# Minibinder variants against a UPF0033 protein

The target is a UPF0033 domain-containing protein from Hyphomicrobiales.

Target sequence: MENHRQLISDQENTPVYDLRGLKCPLPVLKTRNRLEKMASGALLWVEATDPLSGIDLPHFCVQEGHSLIAQEREGTLHRFLIRRK

Starting binder: MSELERILLELRKETDKAKNLEDFAKVADKYGIKLAKQKKNVSDKKFFYDMMFFHDYVRSYTKFLYKQGREEYLPLLKDSMYNFIDIIIDALNQ

Structure prediction before any mutation:
């Protein structure tokens, strides 16, 4: 029975937007454009490897009013869980 | 060559000359104004909005890093601006 994780299943069912390999400005532009198409409160995982992403994506969230729910790092890979405003 | 493309080529040249984050921030400020004045000359308004959104973010970001003394980011910020310019010019010339 794989229902024991129902409380976090929304985050595990969250779409993943793969922006690995893209260079600034594309990760921020593509994230903004994807979020504009989503309903308020919806969640999006963003994956990026651009060296600036660890700084510019959190900055984008603050400036636009989105919530940065989680941020993960593994080497050059950054993962951001963003809640659309 | 359109006026917008000419402005972007100037921006590339001025970006090359920037010696530190303060110089880069001044270039970004100047060219943010010049790009914004092109609104009436760009019929695709989503394209214009995306262009200005990115330029304003690079500008905002540079000032954030400048105030923190993070001069080591200058090469990455220049690369960011070059990529921005290339993307926009490619879109204009398709």
């Amino acid at each position: 029975m794989e229902n024991h994780r129902q409380l976090i299943s929304d985050q595990e069912n969250t779409p993943v937007y793969d922006l690995r390999g893209l260079k600034c400005p594309l990760p921020v532009l593509k994230t903004r454009n994807r979020l504009e198409k989503m309903a308020s409160g919806a969640l999006l995982w963003v994956e990026a490897t651009d060296p600036l992403s660890g700084i510019d994506l959190p900055h984008f969230c603050v400036q636009e009013g989105h919530s940065l729910i989680a941020q993960e790092r593994e080497g050059t890979l950054h993962r951001f869980l963003i809640r659309r405003k | 060559m359109s006026e917008l493309e000419r402005i972007l080529l100037e921006l590339r040249k001025e970006t090359d000359k920037a010696k530190n984050l303060e110089d880069f921030a001044k270039v970004a400020d100047k060219y943010g104004i010049k790009l914004a004045k092109q609104k009436k000359n760009v019929s695709d308004k989503k394209f214009f909005y995306d262009m200005m959104f990115f330029h304003d973010y690079v500008r905002s970001y540079t000032k954030f890093l400048y105030k923190q003394g993070r001069e080591e980011y200058l090469p990455l910020l220049k690369d960011s601006m070059y990529n921005f310019i290339d993307i926009i010019i490619d879109a204009l010339n398709q």

All structures and binding changes here are computational predictions, and none has been confirmed by measurement.

## Binder helix 3 near target L29 and R32

Would F53D strengthen the binder's grip on the target? No, predicted binding stays roughly where it was. Binder F53 lies against target V28, L29, R32 and F60, while aspartate keeps only R32, with which it forms a salt bridge. That charge pair may offset the lost hydrophobic packing. The starting design remains the incumbent, the best so far.

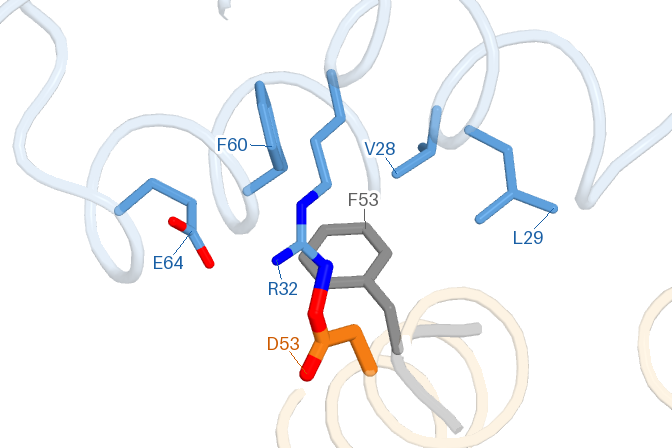
F53D, with the old side chain gray, the new one orange, and target residues including V28, L29, R32 and F60 blue. Throughout, dashed lines are the polar contacts of just the one model drawn; only those that persist from model to model count as bonds in the text.

Might the F54M mutant be expected to bind more poorly? No; it is predicted to bind far better, and becomes the incumbent. Methionine keeps the ring's contacts with target P25 and L29 but leaves C24. Binder V58 now reaches target P25 and binder N83 bonds to the target's K23 backbone, although binder S60 and I87 lose contacts. A flexible chain may let the surfaces settle together better than a rigid ring does.

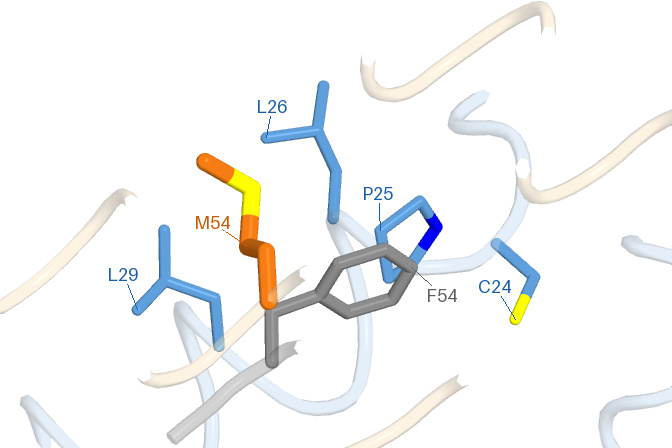
F54M beside target C24, P25, L26 and L29.

Would D50Y hurt how this binder sticks to the target? Yes, it is predicted to hurt badly, so the incumbent stays. Binder D50 touches target L29 and forms a salt bridge with R32. Tyrosine touches target L29 and N33 but offers the arginine no opposite charge, which probably accounts for much of the loss.

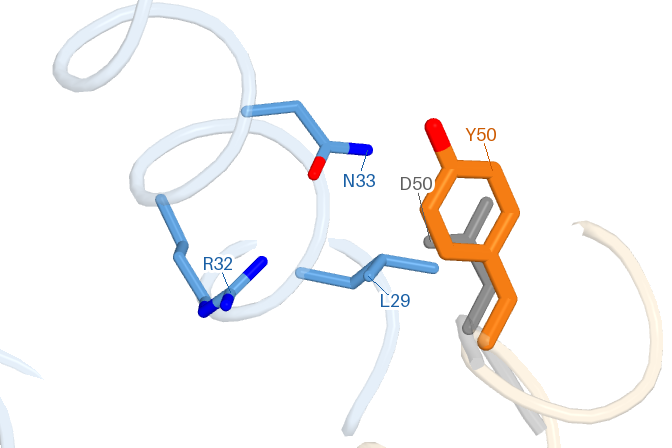
D50Y beside target L29, R32 and N33.

## Around target L52 and I55

Is binding diminished in the Y61L mutant? No; modelled binding is enhanced, and this mutant takes over as incumbent. On binder helix 3, tyrosine meets target I55, D56 and H59 and hydrogen-bonds to the D56 backbone. Leucine gives up that bond and rests against target L52, D56 and H59. Binder S60 also regains a hydrogen bond to target H59, and binder L65 reaches target I55. A wholly nonpolar side chain may suit this partly hydrophobic patch.

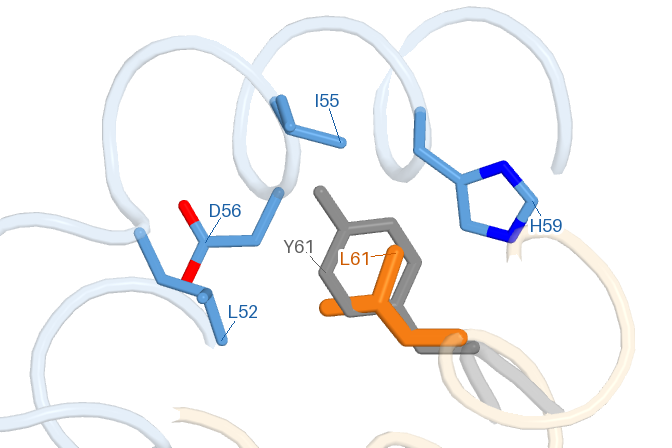
Y61L among target L52, I55, D56 and H59.

Would Y73L tighten the binder's hold? No, computed binding hardly moves, and tyrosine stays. Y73, on binder helix 4, covers target L52 and I55, whereas leucine only grazes I55. The ring's packing seems to contribute little.

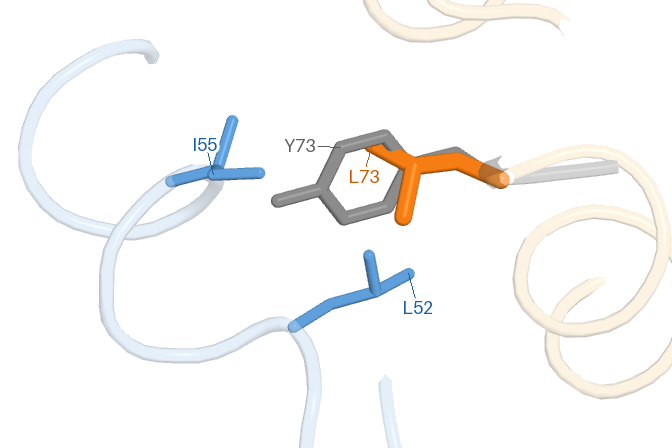
Y73L near target L52 and I55.

Might the L61F mutant bind less well? No; binding is expected to be similar, so leucine is kept. Phenylalanine adds target I55 to leucine's partners, but hydrogen bonds from binder Y57 to the target's F60 backbone and from binder S60 to target H59 disappear. Since a ring is tolerated, tyrosine's earlier drawback may have been its hydroxyl.

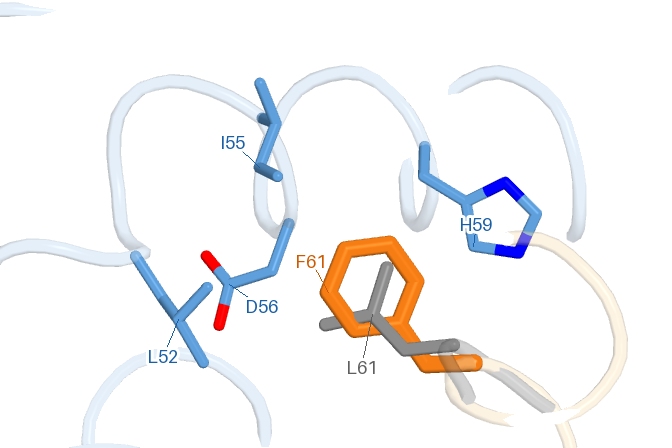
L61F among target L52, I55, D56 and H59.

## Across the face, from target R32 and P25 to H59

Would Y49H hurt the binder's attachment? No, the prediction shows no real effect, and the incumbent stands. Y49, on binder helix 3, only brushes target R32, and histidine makes no lasting contact. There is apparently little to lose.

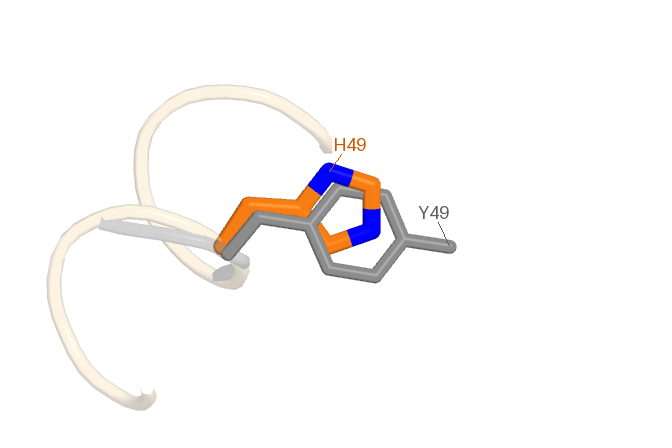
Y49H, with no target residue close enough to be drawn.

Is binding reduced in the F84R mutant? Yes, it is predicted to fall, and the substitution is dropped. On binder helix 4, both side chains touch target P25, and binder S80 even gains a hydrogen bond to the target's C24 backbone. The contacts alone do not explain the loss, though a charged side chain may be a poorer partner for proline's nonpolar ring.

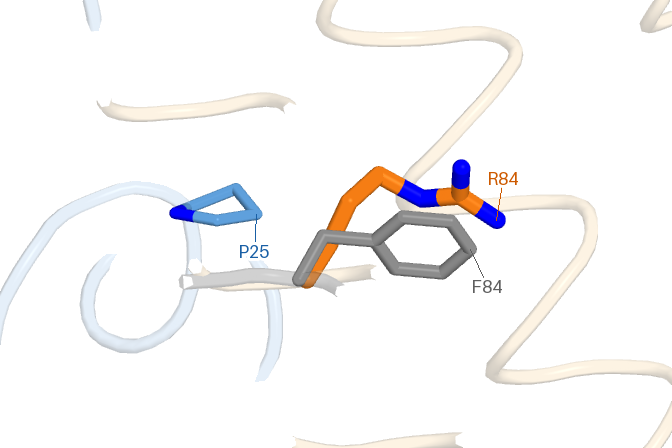
F84R beside target P25.

Would L61V strengthen the grip? No, modelled binding stays about level, and the incumbent keeps leucine. The shorter valine retains target H59 but no longer reaches L52 or D56. Binder L76 also leaves target L52, while binder S80 bonds to the target's C24 backbone. Position 61 seems to accept nonpolar side chains of several sizes.

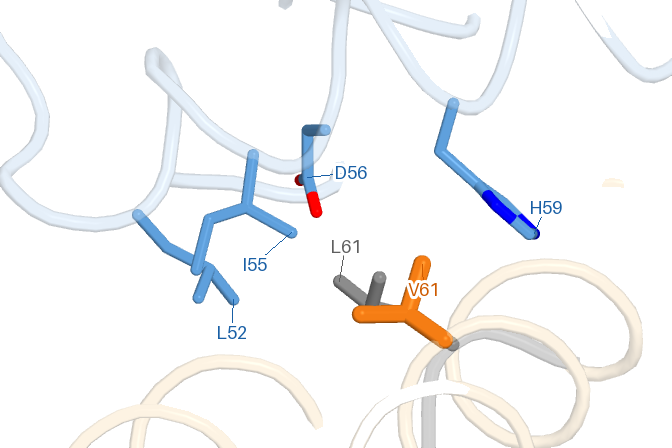
L61V with target L52, I55, D56 and H59.

Might the mutant combining Y49R and Y57R bind more poorly? No; it is expected to bind better, and both helix 3 substitutions enter the incumbent. Binder R49 forms a salt bridge with target E36, despite lying near the target's positive R32.

Binder Y57 contacts target V28, D56, H59 and F60, bonding to the D56 and F60 backbones. Its replacement lies along target P25, V28 and F60, keeps the D56 backbone bond, and adds a salt bridge to D56 and a hydrogen bond to Q63. Nearby, binder L61 and F64 gain target I55, while binder S60 and L61 let go of target H59. The new charge pairs may help, but neither substitution can be credited alone.

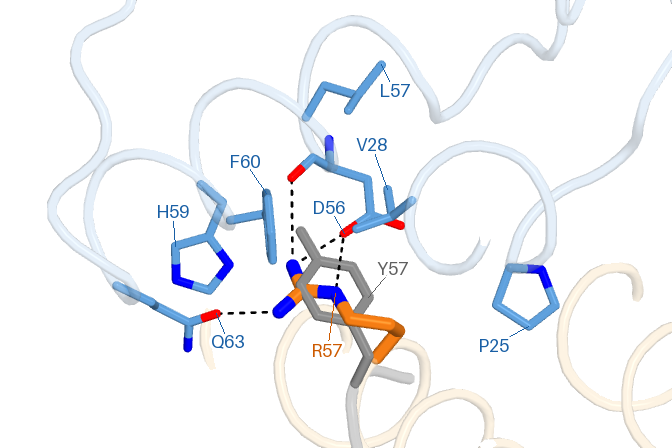
Y57R among target P25, V28, D56, H59, F60 and Q63.

## The patch around target V28 and F60

Would F53W together with F84V hurt how the binder sticks? Yes, the pair is predicted to hurt, and neither is kept. Tryptophan retains target V28, L29, R32 and F60, and valine still touches P25. Elsewhere, binder R49 loses its salt bridge to target E36, and binder L61 and S80 lose packing against target I55 and C24, respectively. Either the larger ring or thinner coverage of the proline could be responsible.

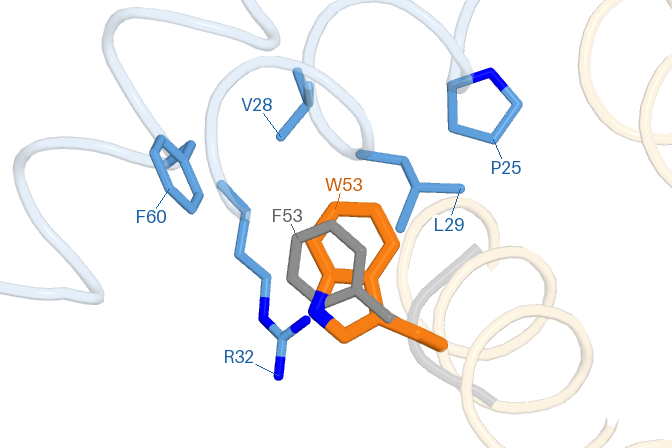
F53W among target P25, V28, L29, R32 and F60.

Is binding diminished in the R57L mutant? No, it is computed to be about the same, and arginine stays. Leucine keeps target P25 and V28 but gives up F60 and the polar links to D56 and Q63. Among other shifts, binder S60 and L61 recover target H59. Arginine's salt bridge therefore looks dispensable.

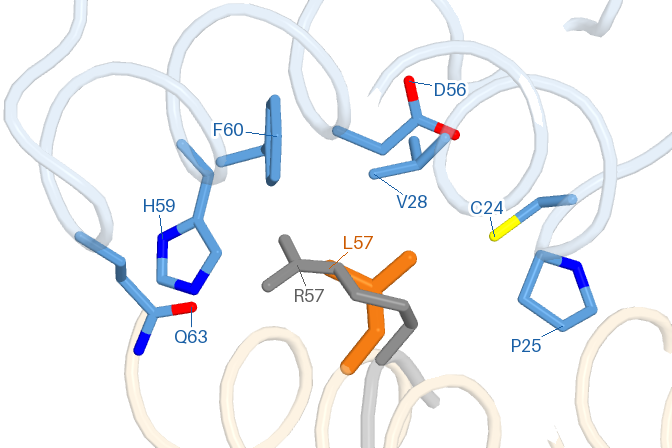
R57L with target P25, V28, D56, H59, F60 and Q63.

Would F53M give a firmer grip? No, it weakens the predicted grip and is set aside. Methionine reaches target L29 and R32 but loses V28 and F60. Aspartate also sheds packing here, but gains a salt bridge; methionine seems to bring no such compensation.

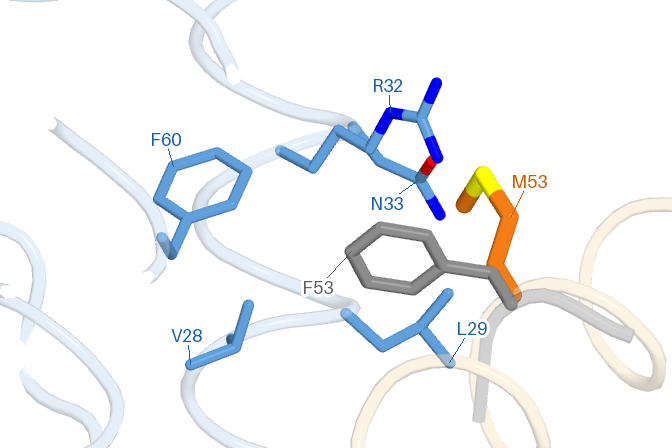
F53M with target V28, L29, R32 and F60.

Might R57V combined with N83E bind more weakly? No; similar binding is expected, and the incumbent is unchanged. Valine keeps only target P25 and V28. On binder helix 4, glutamate exchanges asparagine's hydrogen bonds to the target's K23 and C24 backbone for a K23 salt bridge and contact with P25. The substitutions may each be neutral, or they may cancel.

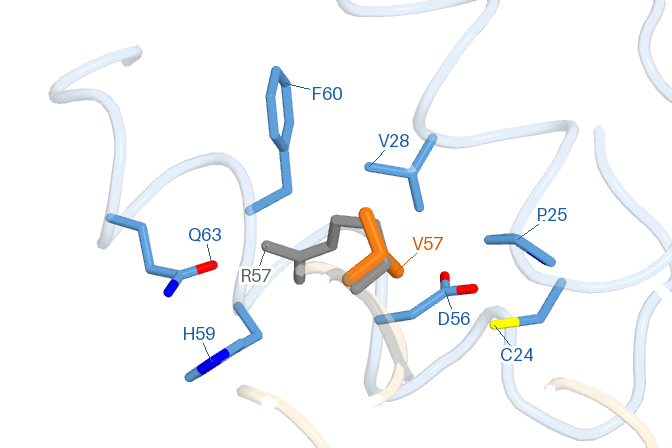
R57V with target P25, V28, D56, F60 and Q63.

Would R57T with S80A harm the binder's hold? No, little effect is predicted, and neither is carried forward. Threonine likewise keeps just target P25 and V28. Alanine, on binder helix 4, still touches target C24 but lacks serine's hydroxyl for bonding to its backbone. The retained packing may matter more than the lost polar links.

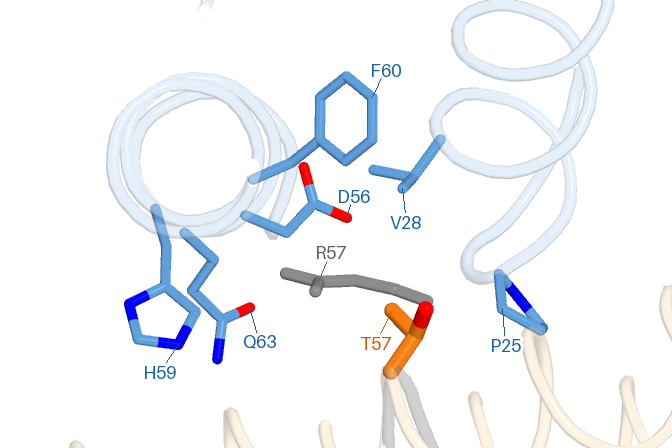
R57T with target P25, V28, D56, F60 and Q63.

## The target's loops and the helix bearing R32

Is binding lessened in the L77V mutant? No, modelled binding is essentially unchanged, so the incumbent remains. On binder helix 4, leucine only skims target L52, whereas valine sits against it. The added contact apparently counts for little.

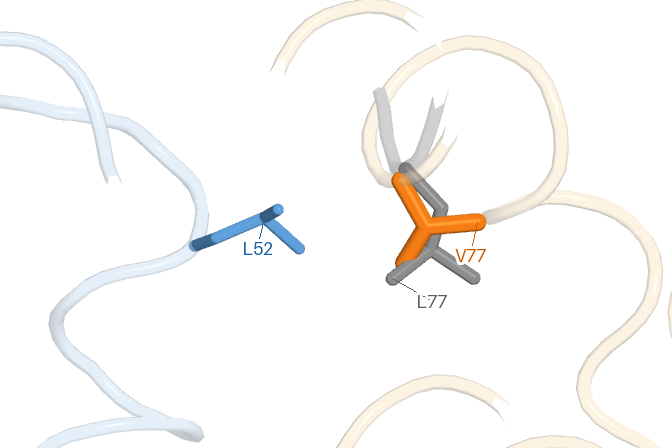
L77V beside target L52.

Would D50Q together with F84H strengthen the grip? No, a weaker grip is predicted, and the pair is dropped. Glutamine keeps target L29 but loses the salt bridge to R32, and binder R49 also parts from target E36. Histidine still touches target P25 but is more polar than phenylalanine. Either substitution could contribute, given the earlier losses at both positions.

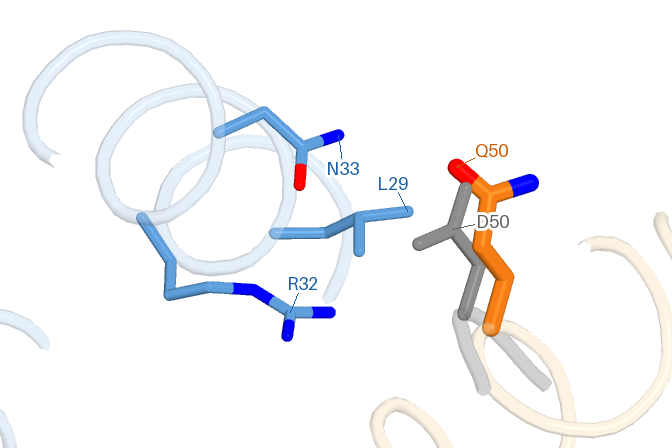
D50Q beside target L29, R32 and N33.

## What the target wants from a binder

The best design overall carries Y49R, F54M, Y57R and Y61L, and is predicted to bind far better than the start, with a confidently modelled interface.

Its sequence: MSELERILLELRKETDKAKNLEDFAKVADKYGIKLAKQKKNVSDKKFFRDMMFMHDRVRSLTKFLYKQGREEYLPLLKDSMYNFIDIIIDALNQ

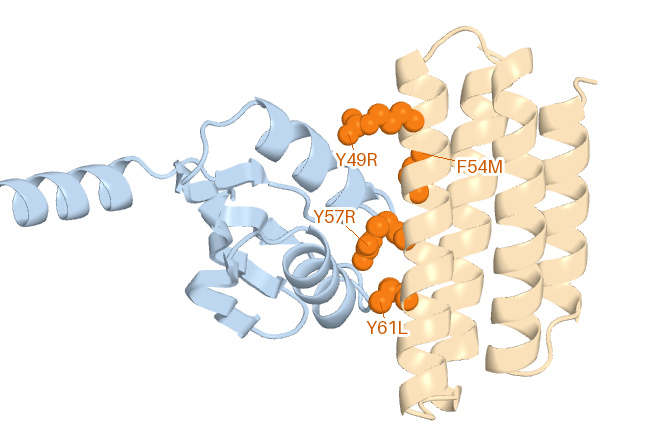
The final complex, with the target pale blue, the binder pale orange, and side chains that differ from the start as orange spheres.

The predictions favor nonpolar coverage of target P25, V28, L29 and F60, with a negative charge beside R32. On the binder, that means flexible methionine at 54, phenylalanine at 53 and 84, and aspartate at 50, although aspartate also serves at 53. Binder position 61 favors a nonpolar side chain, with leucine, phenylalanine and valine faring alike.

Arginines at binder positions 49 and 57 are favored as a pair over tyrosines, but 57 also accepts smaller residues that still reach target P25 and V28. Binder positions 73 and 77 tolerate the substitutions tried, as do 80 and 83 within their double mutants.

The predictions argue against tyrosine at binder position 50, methionine at 53, phenylalanine at 54, tyrosine at 61 and arginine at 84. They also disfavor F53W with F84V and D50Q with F84H, without showing which member of either pair is responsible.